Interviewer: The target is a DUF1491 domain-containing protein from Hyphomicrobiales.

Target sequence: MVRLTSDFWVSALIRKVEGAGGFAYLARRGAGEAGAIFVRVSGCSGRSDLYAPAPQASYDDEADGERRFQRILHEADDLAIGERMEREIRFDPDLWLVELENIGATAEFLALAPEN

Starting minibinder: GEAERLARRAEDIYNLLDPYFRRLFLRALRHILKQYFGGNGEPPPDPEALEEFYRDLSEMLDQFERHIRRQQ

Computed backbone of the complex, before any changes:
Amino acid sequence: MVRLTSDFWVSALIRKVEGAGGFAYLARRGAGEAGAIFVRVSGCSGRSDLYAPAPQASYDDEADGERRFQRILHEADDLAIGERMEREIRFDPDLWLVELENIGATAEFLALAPEN
Amino acid sequence: GEAERLARRAEDIYNLLDPYFRRLFLRALRHILKQYFGGNGEPPPDPEALEEFYRDLSEMLDQFERHIRRQQ
């Protein structure tokens, strides 16, 4: 099995969200092969959760293709998300940011690491 | 040129969006502009970066346009 590049994985996520009736867009393009992927998830509350790559995702054989995410901000406003992403981009300019709206259960779209 | 065509397309899409999605559109545009033009608005220094900007902007516009078509 060929591992998914970050570019392909992001494109697939956007298509999956759109196919389920949600909205998704690419807010920042990163490195196509292996750039870290961050995901902002917003709902009707106007608040957002921010997801970063989970540490275990970097241990997995690339052939498995699974990317796992951990929530690093919970119910944050736009300012908090923006400030956090500016810090992450300064640390790693190769990261991707995808923003999702109205997706219902996040676990249907992202493989989530256990909280805590 | 391509810049003018993309600017007109962006304006047309923006004018078709409801107020909530207009805010999302401006946020998305701000991200792309910041990535390629920095905080001072200067154009990218090389032709490849400019082409990447046009590609990313066009893809963003495609995403919002698909949303508009589903609303109709």

Designer: All structures and effects here come from comparing computed predictions, not from measurements.

Interviewer: What happens when the binder takes Ala28 to Ile, Lys34 to Phe and Arg70 to Phe?

Designer: The variant is predicted to impair binding severely. In the starting design, Ala28 rests against target Tyr25, Lys34 forms a salt bridge with target Glu86, and Arg70 hydrogen-bonds to the target backbone at Glu18 and Gly22. Phenylalanine can supply neither polar interaction, but the variant has no reliable placement, so its contacts cannot be read.

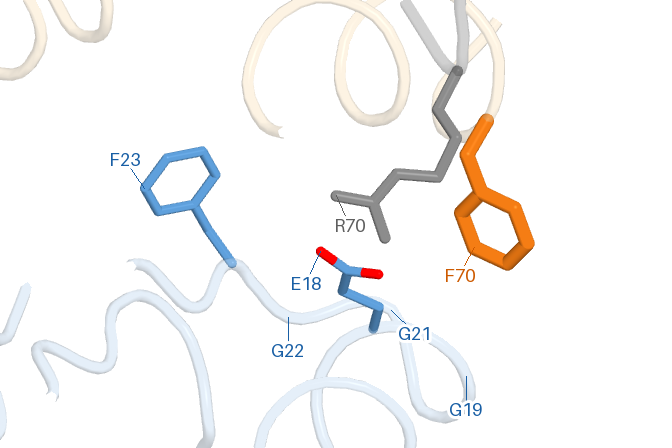
Arg70 to Phe near target Glu18, Gly22 and Phe23, with the old side chain gray, the new one orange and target residues blue. Each close-up shows one of several predicted models, with close polar atoms joined by dashes; only those that persist from model to model count as bonds in the text.

Interviewer: What about Leu16 to Ala with Leu24 to Val?

Designer: This pair is predicted to improve binding and becomes the running best. Position 16, in the first helix, has no lasting target contact either way. In the second helix, Leu24 lies against target Phe23 and Glu101, whereas the shorter valine only grazes that patch, and binder Phe21 now reaches Glu101. Less bulk may let the helix settle differently, though hydrogen bonds are lost elsewhere and neither replacement can be credited alone.

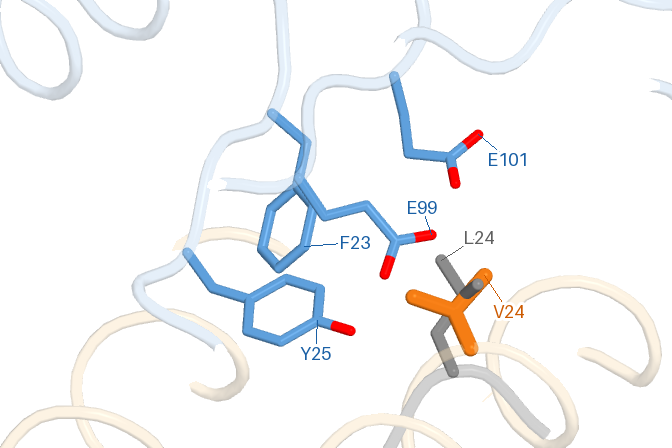
Leu24 to Val beside target Phe23, Tyr25 and Glu101.

Interviewer: On that background, how do Tyr20 to Val, Lys34 to Leu and Gln35 to Glu fare?

Designer: They are predicted to be strongly deleterious. Tyr20 lies against target Glu101 and hydrogen-bonds to it, while valine hardly reaches it. Leucine gives up the salt bridge to target Glu86. Glu35 loses glutamine's contact with target Arg28 and its hydrogen bond to the backbone of target Arg29. The binder also shifts, and its Arg27 no longer pairs with Glu101.

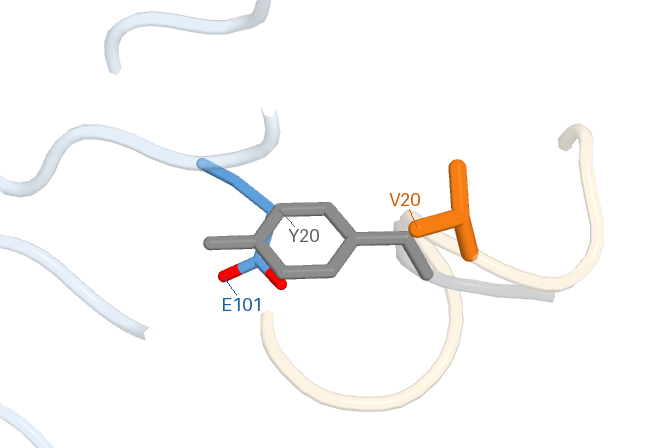
Tyr20 to Val near target Glu101, with the old binder overlaid on the new pose.

Interviewer: And His31 to Glu, Tyr36 to Asp and Asp56 to Lys?

Designer: A large loss of binding is predicted. His31 leans on target Ala27, Tyr36 brushes target Arg29, and Asp56, in the third helix, forms a salt bridge with that arginine. None of the new side chains holds a contact. Lysine puts a positive charge where a negative one faced Arg29, which plausibly contributes.

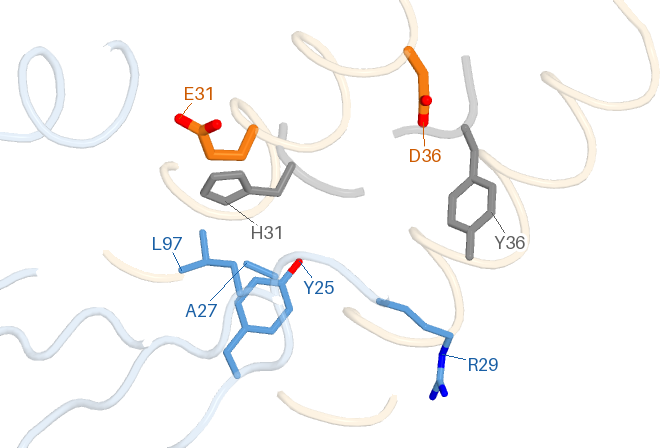
His31 to Glu and Tyr36 to Asp near target Tyr25, Ala27 and Arg29.

Interviewer: Suppose His31 to Glu comes with Ile32 to Arg and Arg70 to Glu instead.

Designer: That is predicted to impair binding. The binder adopts a different pose, in which Glu31 has left target Ala27 and sits near target Glu101, a like charge. Glu70 loses the hydrogen bond to the backbone of target Gly22. Arg32 finds a salt bridge with target Asp78, where isoleucine only skimmed Ala27, but apparently that cannot compensate.

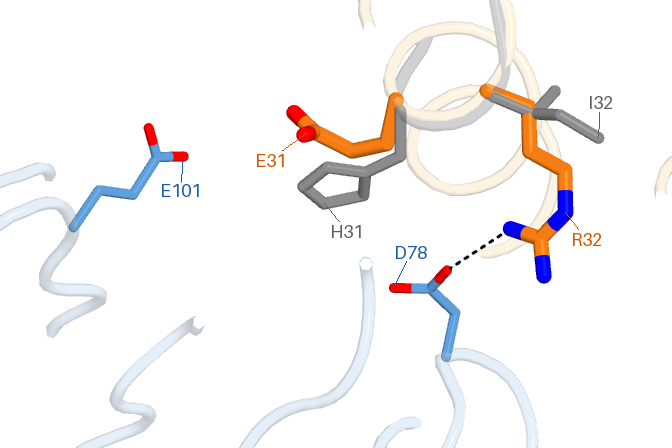
His31 to Glu and Ile32 to Arg with target Asp78 and Glu101, the old binder overlaid on the new pose.

Interviewer: What do Tyr20 to Leu, Ala28 to His and Arg70 to Tyr do?

Designer: Together they are predicted to be neutral, so the running best stands. In a shifted pose, Leu20 trades target Glu101 for Asn102, and His28 meets target Tyr25 as alanine does. Tyr70 exchanges the backbone hydrogen bond for contact with target Arg15 and Glu18. New packing may offset the lost polar bonds, so neither Tyr20 nor Arg70 looks irreplaceable.

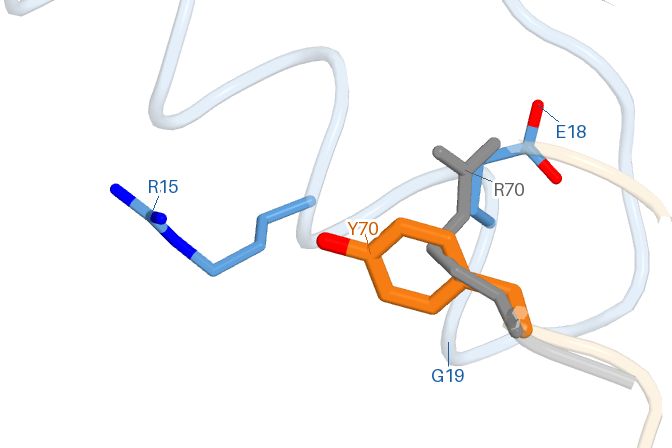
Arg70 to Tyr beside target Arg15 and Glu18, with the old binder overlaid on the new pose.

Interviewer: How about Lys34 to Asp and Gln35 to Asn?

Designer: The pair is predicted to be deleterious. Asn35 stays engaged, lying against target Arg28 and hydrogen-bonding to it and to the backbone of target Ala27, rather than Arg29. Asp34, short and negative, loses the salt bridge with target Glu86. That looks the likelier cost, although the two effects are not separated.

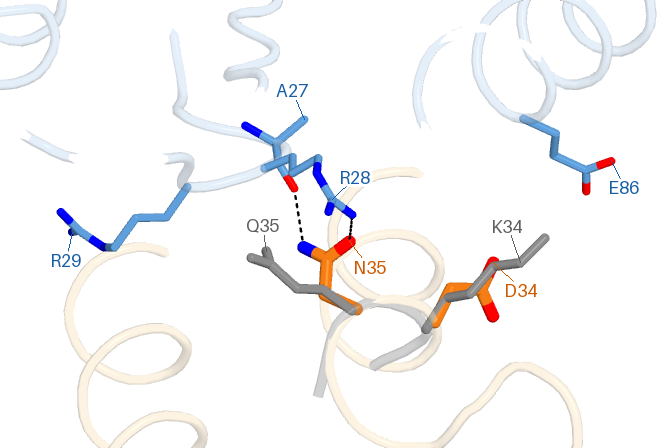
Gln35 to Asn and Lys34 to Asp with target Ala27, Arg28, Arg29 and Glu86.

Interviewer: What follows from Tyr20 to Lys with Arg27 to Tyr?

Designer: Binding is predicted to be badly impaired, and no dependable pose emerges. In the running best, binder Arg27 forms salt bridges with target Asp78, Glu99 and Glu101, despite lying near the positive target Arg40. Uncharged tyrosine cannot serve that acidic cluster. This is a reasonable suspect, but Tyr20's ring against Glu101 goes at the same time.

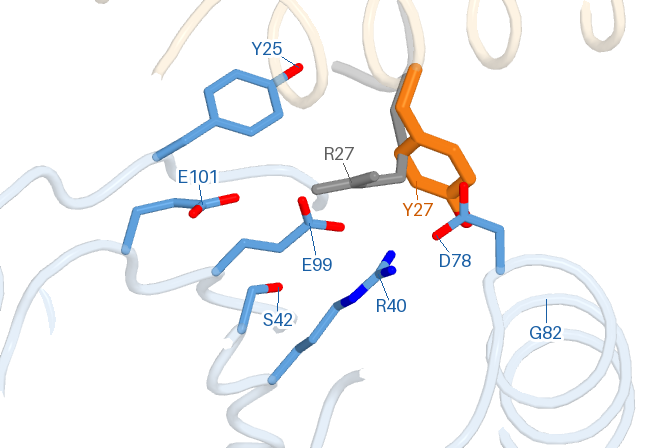
Arg27 to Tyr among target Arg40, Asp78, Glu99 and Glu101.

Interviewer: And Gln63 to Ala by itself?

Designer: It is predicted to be beneficial, and it joins the running best. Gln63, in the third helix, presses on target Tyr25. Alanine just skims target Glu18, Phe23, Ala24 and Tyr25. Binder Arg55 gains contact with target Arg29, while binder Phe21 and Phe64 lose theirs with Glu101 and Tyr25, respectively. Perhaps a small side chain lets the helix lie more comfortably on the target's strand.

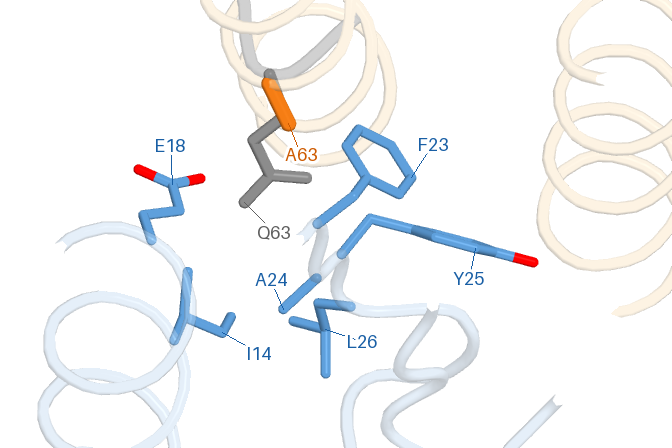
Gln63 to Ala facing target Glu18, Phe23, Ala24 and Tyr25.

Interviewer: Does Pro45 to Ala matter?

Designer: It is predicted to be neutral and is not kept. Neither residue makes a stable target contact from this binder loop, and proline's rigidity seems dispensable here.

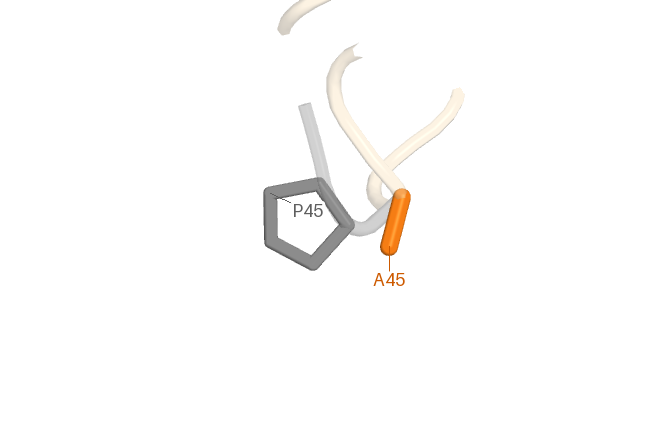
Pro45 to Ala, with no target residue close enough to draw.

Interviewer: What if Pro45 to Ala comes with Gly39 to Pro and Glu65 to Ser?

Designer: Predicted binding is essentially unchanged, and the running best stays. The loop positions and position 65, in the third helix, stay clear of the target before and after. Binder Arg66 gains some packing against target Glu18, with no evident benefit.

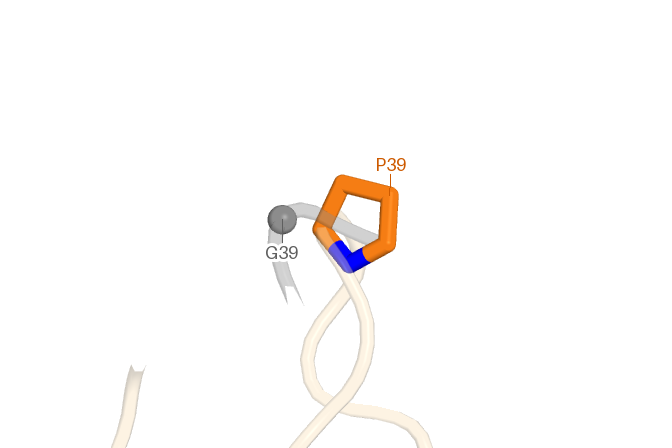
Gly39 to Pro, with no target residue near enough to show.

Interviewer: How do Ile32 to Leu, Leu33 to Arg and Met60 to Val work out?

Designer: They are predicted to improve binding, and all are carried forward. Position 32 still only brushes target Ala27, and position 33 stays off the target. Val60 lightly touches target Tyr25, as methionine does, and also Leu26. Binder Phe21 regains target Glu101, and binder Phe64 regains Tyr25. The benefit may therefore be indirect, through better seating of these aromatic rings, but it cannot be assigned to one replacement.

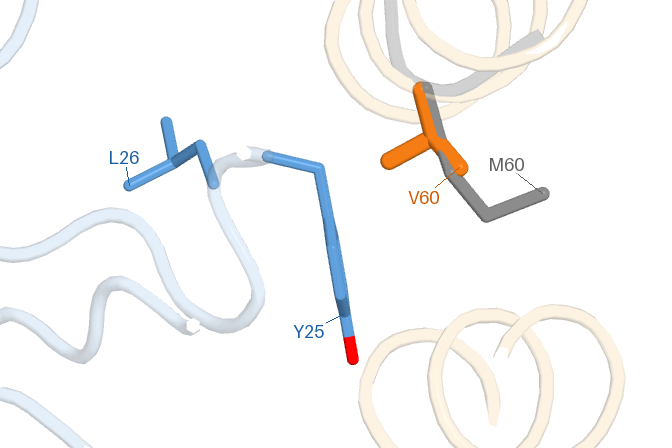
Met60 to Val beside target Tyr25 and Leu26.

Interviewer: What about Ala63 to Ile?

Designer: This replacement is predicted to impair binding. Isoleucine makes fuller contact with target Phe23 and Tyr25 than alanine does, yet binder Phe64 loses Tyr25. Since alanine also outperforms glutamine here, the likely lesson is that space is limited, even for a hydrophobic side chain.

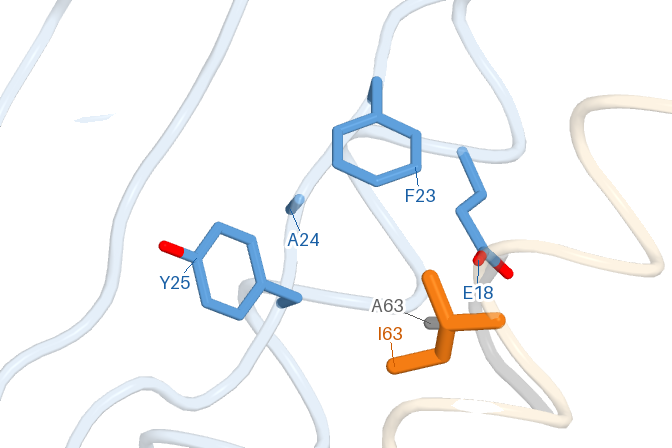
Ala63 to Ile against target Phe23, Ala24 and Tyr25.

Interviewer: And Leu32 to Ile, Tyr54 to Phe and Ala63 to Gln?

Designer: The combination is predicted to be deleterious. Position 32 keeps its faint contact with target Ala27, and position 54 has none either way. Gln63 lies on target Phe23 and Tyr25 and hydrogen-bonds to target Glu18 and the Ala24 backbone. These added contacts do not explain the decline, though it fits a preference for a small residue at 63. The other replacements may contribute.

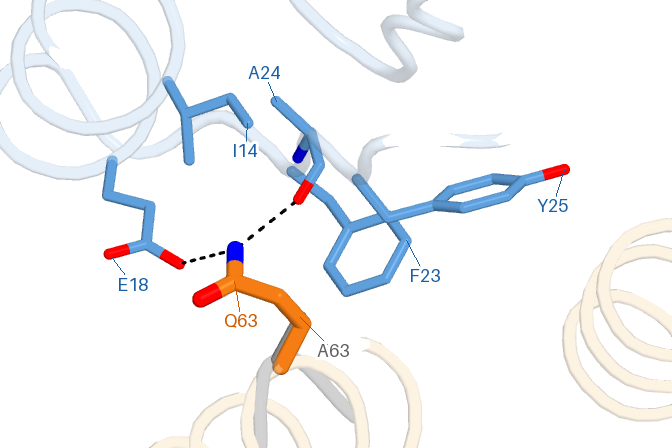
Ala63 to Gln with target Glu18, Phe23, Ala24 and Tyr25.

Interviewer: What is the effect of His31 to Phe, Gln35 to Leu and Phe64 to Tyr?

Designer: They are predicted to impair binding greatly. The binder docks differently, with Phe31 on target Ser45 and Gly46, and Tyr64 on target Leu79 rather than Phe23 and Tyr25. Leu35 has no settled partner. His31's hydrogen bond to target Glu99 and Gln35's to the target Arg29 backbone are gone. Hydrophobic side chains cannot make these bonds, which may help hold the original placement.

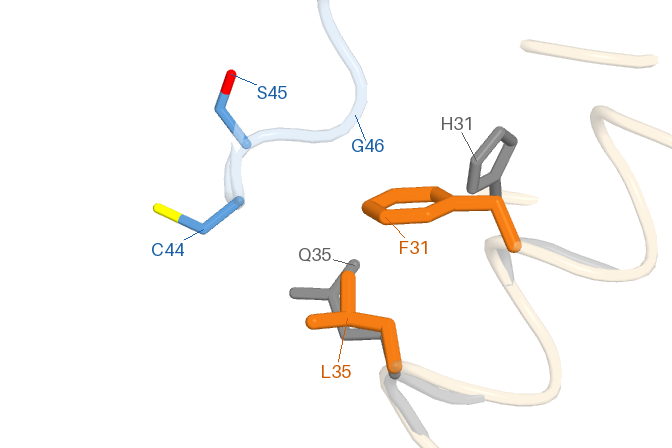
His31 to Phe and Gln35 to Leu with target Cys44, Ser45 and Gly46, the old binder overlaid on the new pose.

Interviewer: How about Phe21 to Leu, Leu32 to Ile and Gln35 to Asp?

Designer: This variant is predicted to be highly deleterious. Phe21 rests on target Phe23 and Glu101, whereas leucine scarcely reaches Phe23. Ile32 loses the light contact with target Ala27. Asp35 gains a salt bridge with target Arg28 but drops the backbone hydrogen bond. Binder Tyr20, Arg27 and His31 also lose packing, so the new charge pair seems outweighed by wider loosening.

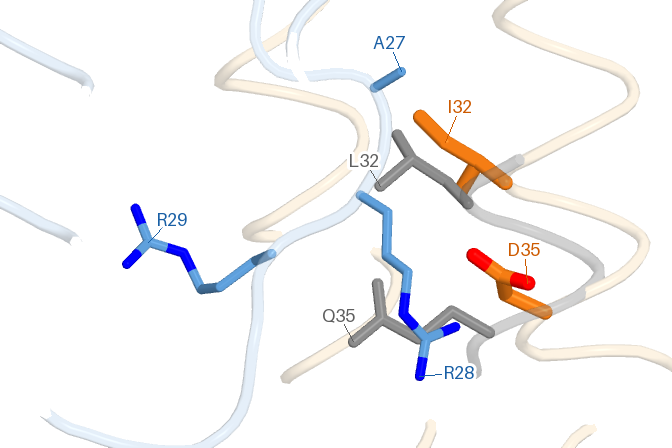
Gln35 to Asp and Leu32 to Ile near target Ala27, Arg28 and Arg29.

Interviewer: And Asp56 to Gln?

Designer: The prediction is neutral, so aspartate stays. Glutamine still lies against target Arg29, with a hydrogen bond replacing the salt bridge. Binder Glu52 picks up a salt bridge to that arginine, and binder Arg55 no longer holds its like charge nearby. Neighbors apparently can cover for the missing charge.

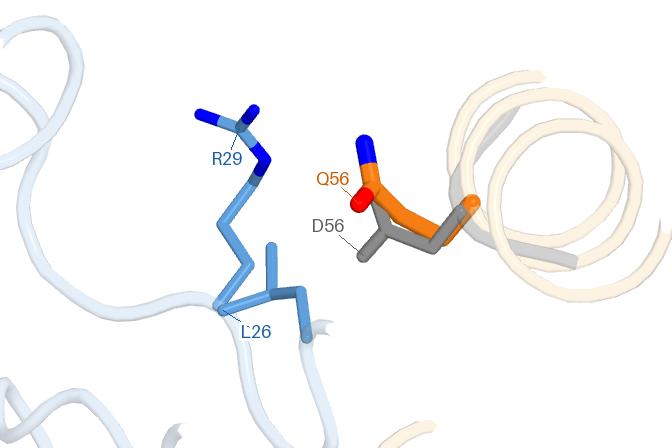
Asp56 to Gln beside target Leu26 and Arg29.

Interviewer: Which design comes out best overall?

Designer: The one with Leu16 to Ala, Leu24 to Val, Ile32 to Leu, Leu33 to Arg, Met60 to Val and Gln63 to Ala. It is predicted to bind far better than the start, with a confidently modelled interface.

Final sequence: GEAERLARRAEDIYNALDPYFRRVFLRALRHLRKQYFGGNGEPPPDPEALEEFYRDLSEVLDAFERHIRRQQ

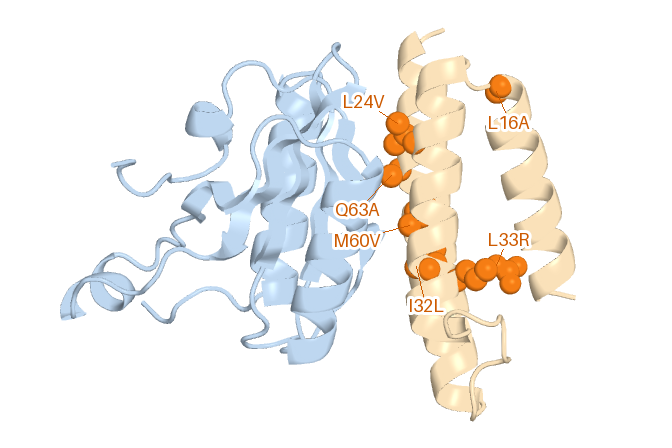
The whole final complex, with the target pale blue, the binder pale orange and side chains that differ from the start as orange spheres.

Interviewer: So what does this target want from a binder?

Designer: The predictions favor the binder's second and third helices lying over target Phe23 and Tyr25, with rings at binder Phe21, Phe64 and His67, and a small residue at 63. The valines at 24 and 60 also suit, though they arrive with other replacements.

Around that patch, the favored binder places Arg27 toward target Glu99 and Glu101, Lys34 toward Glu86, and Arg66 toward Glu18. It offers acidic or polar partners to target Arg29 from binder positions 56 and 59. Binder His31 and Gln35 hydrogen-bond to target Glu99 and the Arg29 backbone. Binder Tyr20 and Arg70 add further hydrogen bonds but appear more negotiable, and the loop replacements tried make little difference.

The predictions argue against bulk at 63, and against reversing charge at 34 or 56, removing Arg27's charge, or making 31 and 35 acidic or hydrophobic. Only the preference at 63 rests on single replacements; the other warnings are inferred from combinations.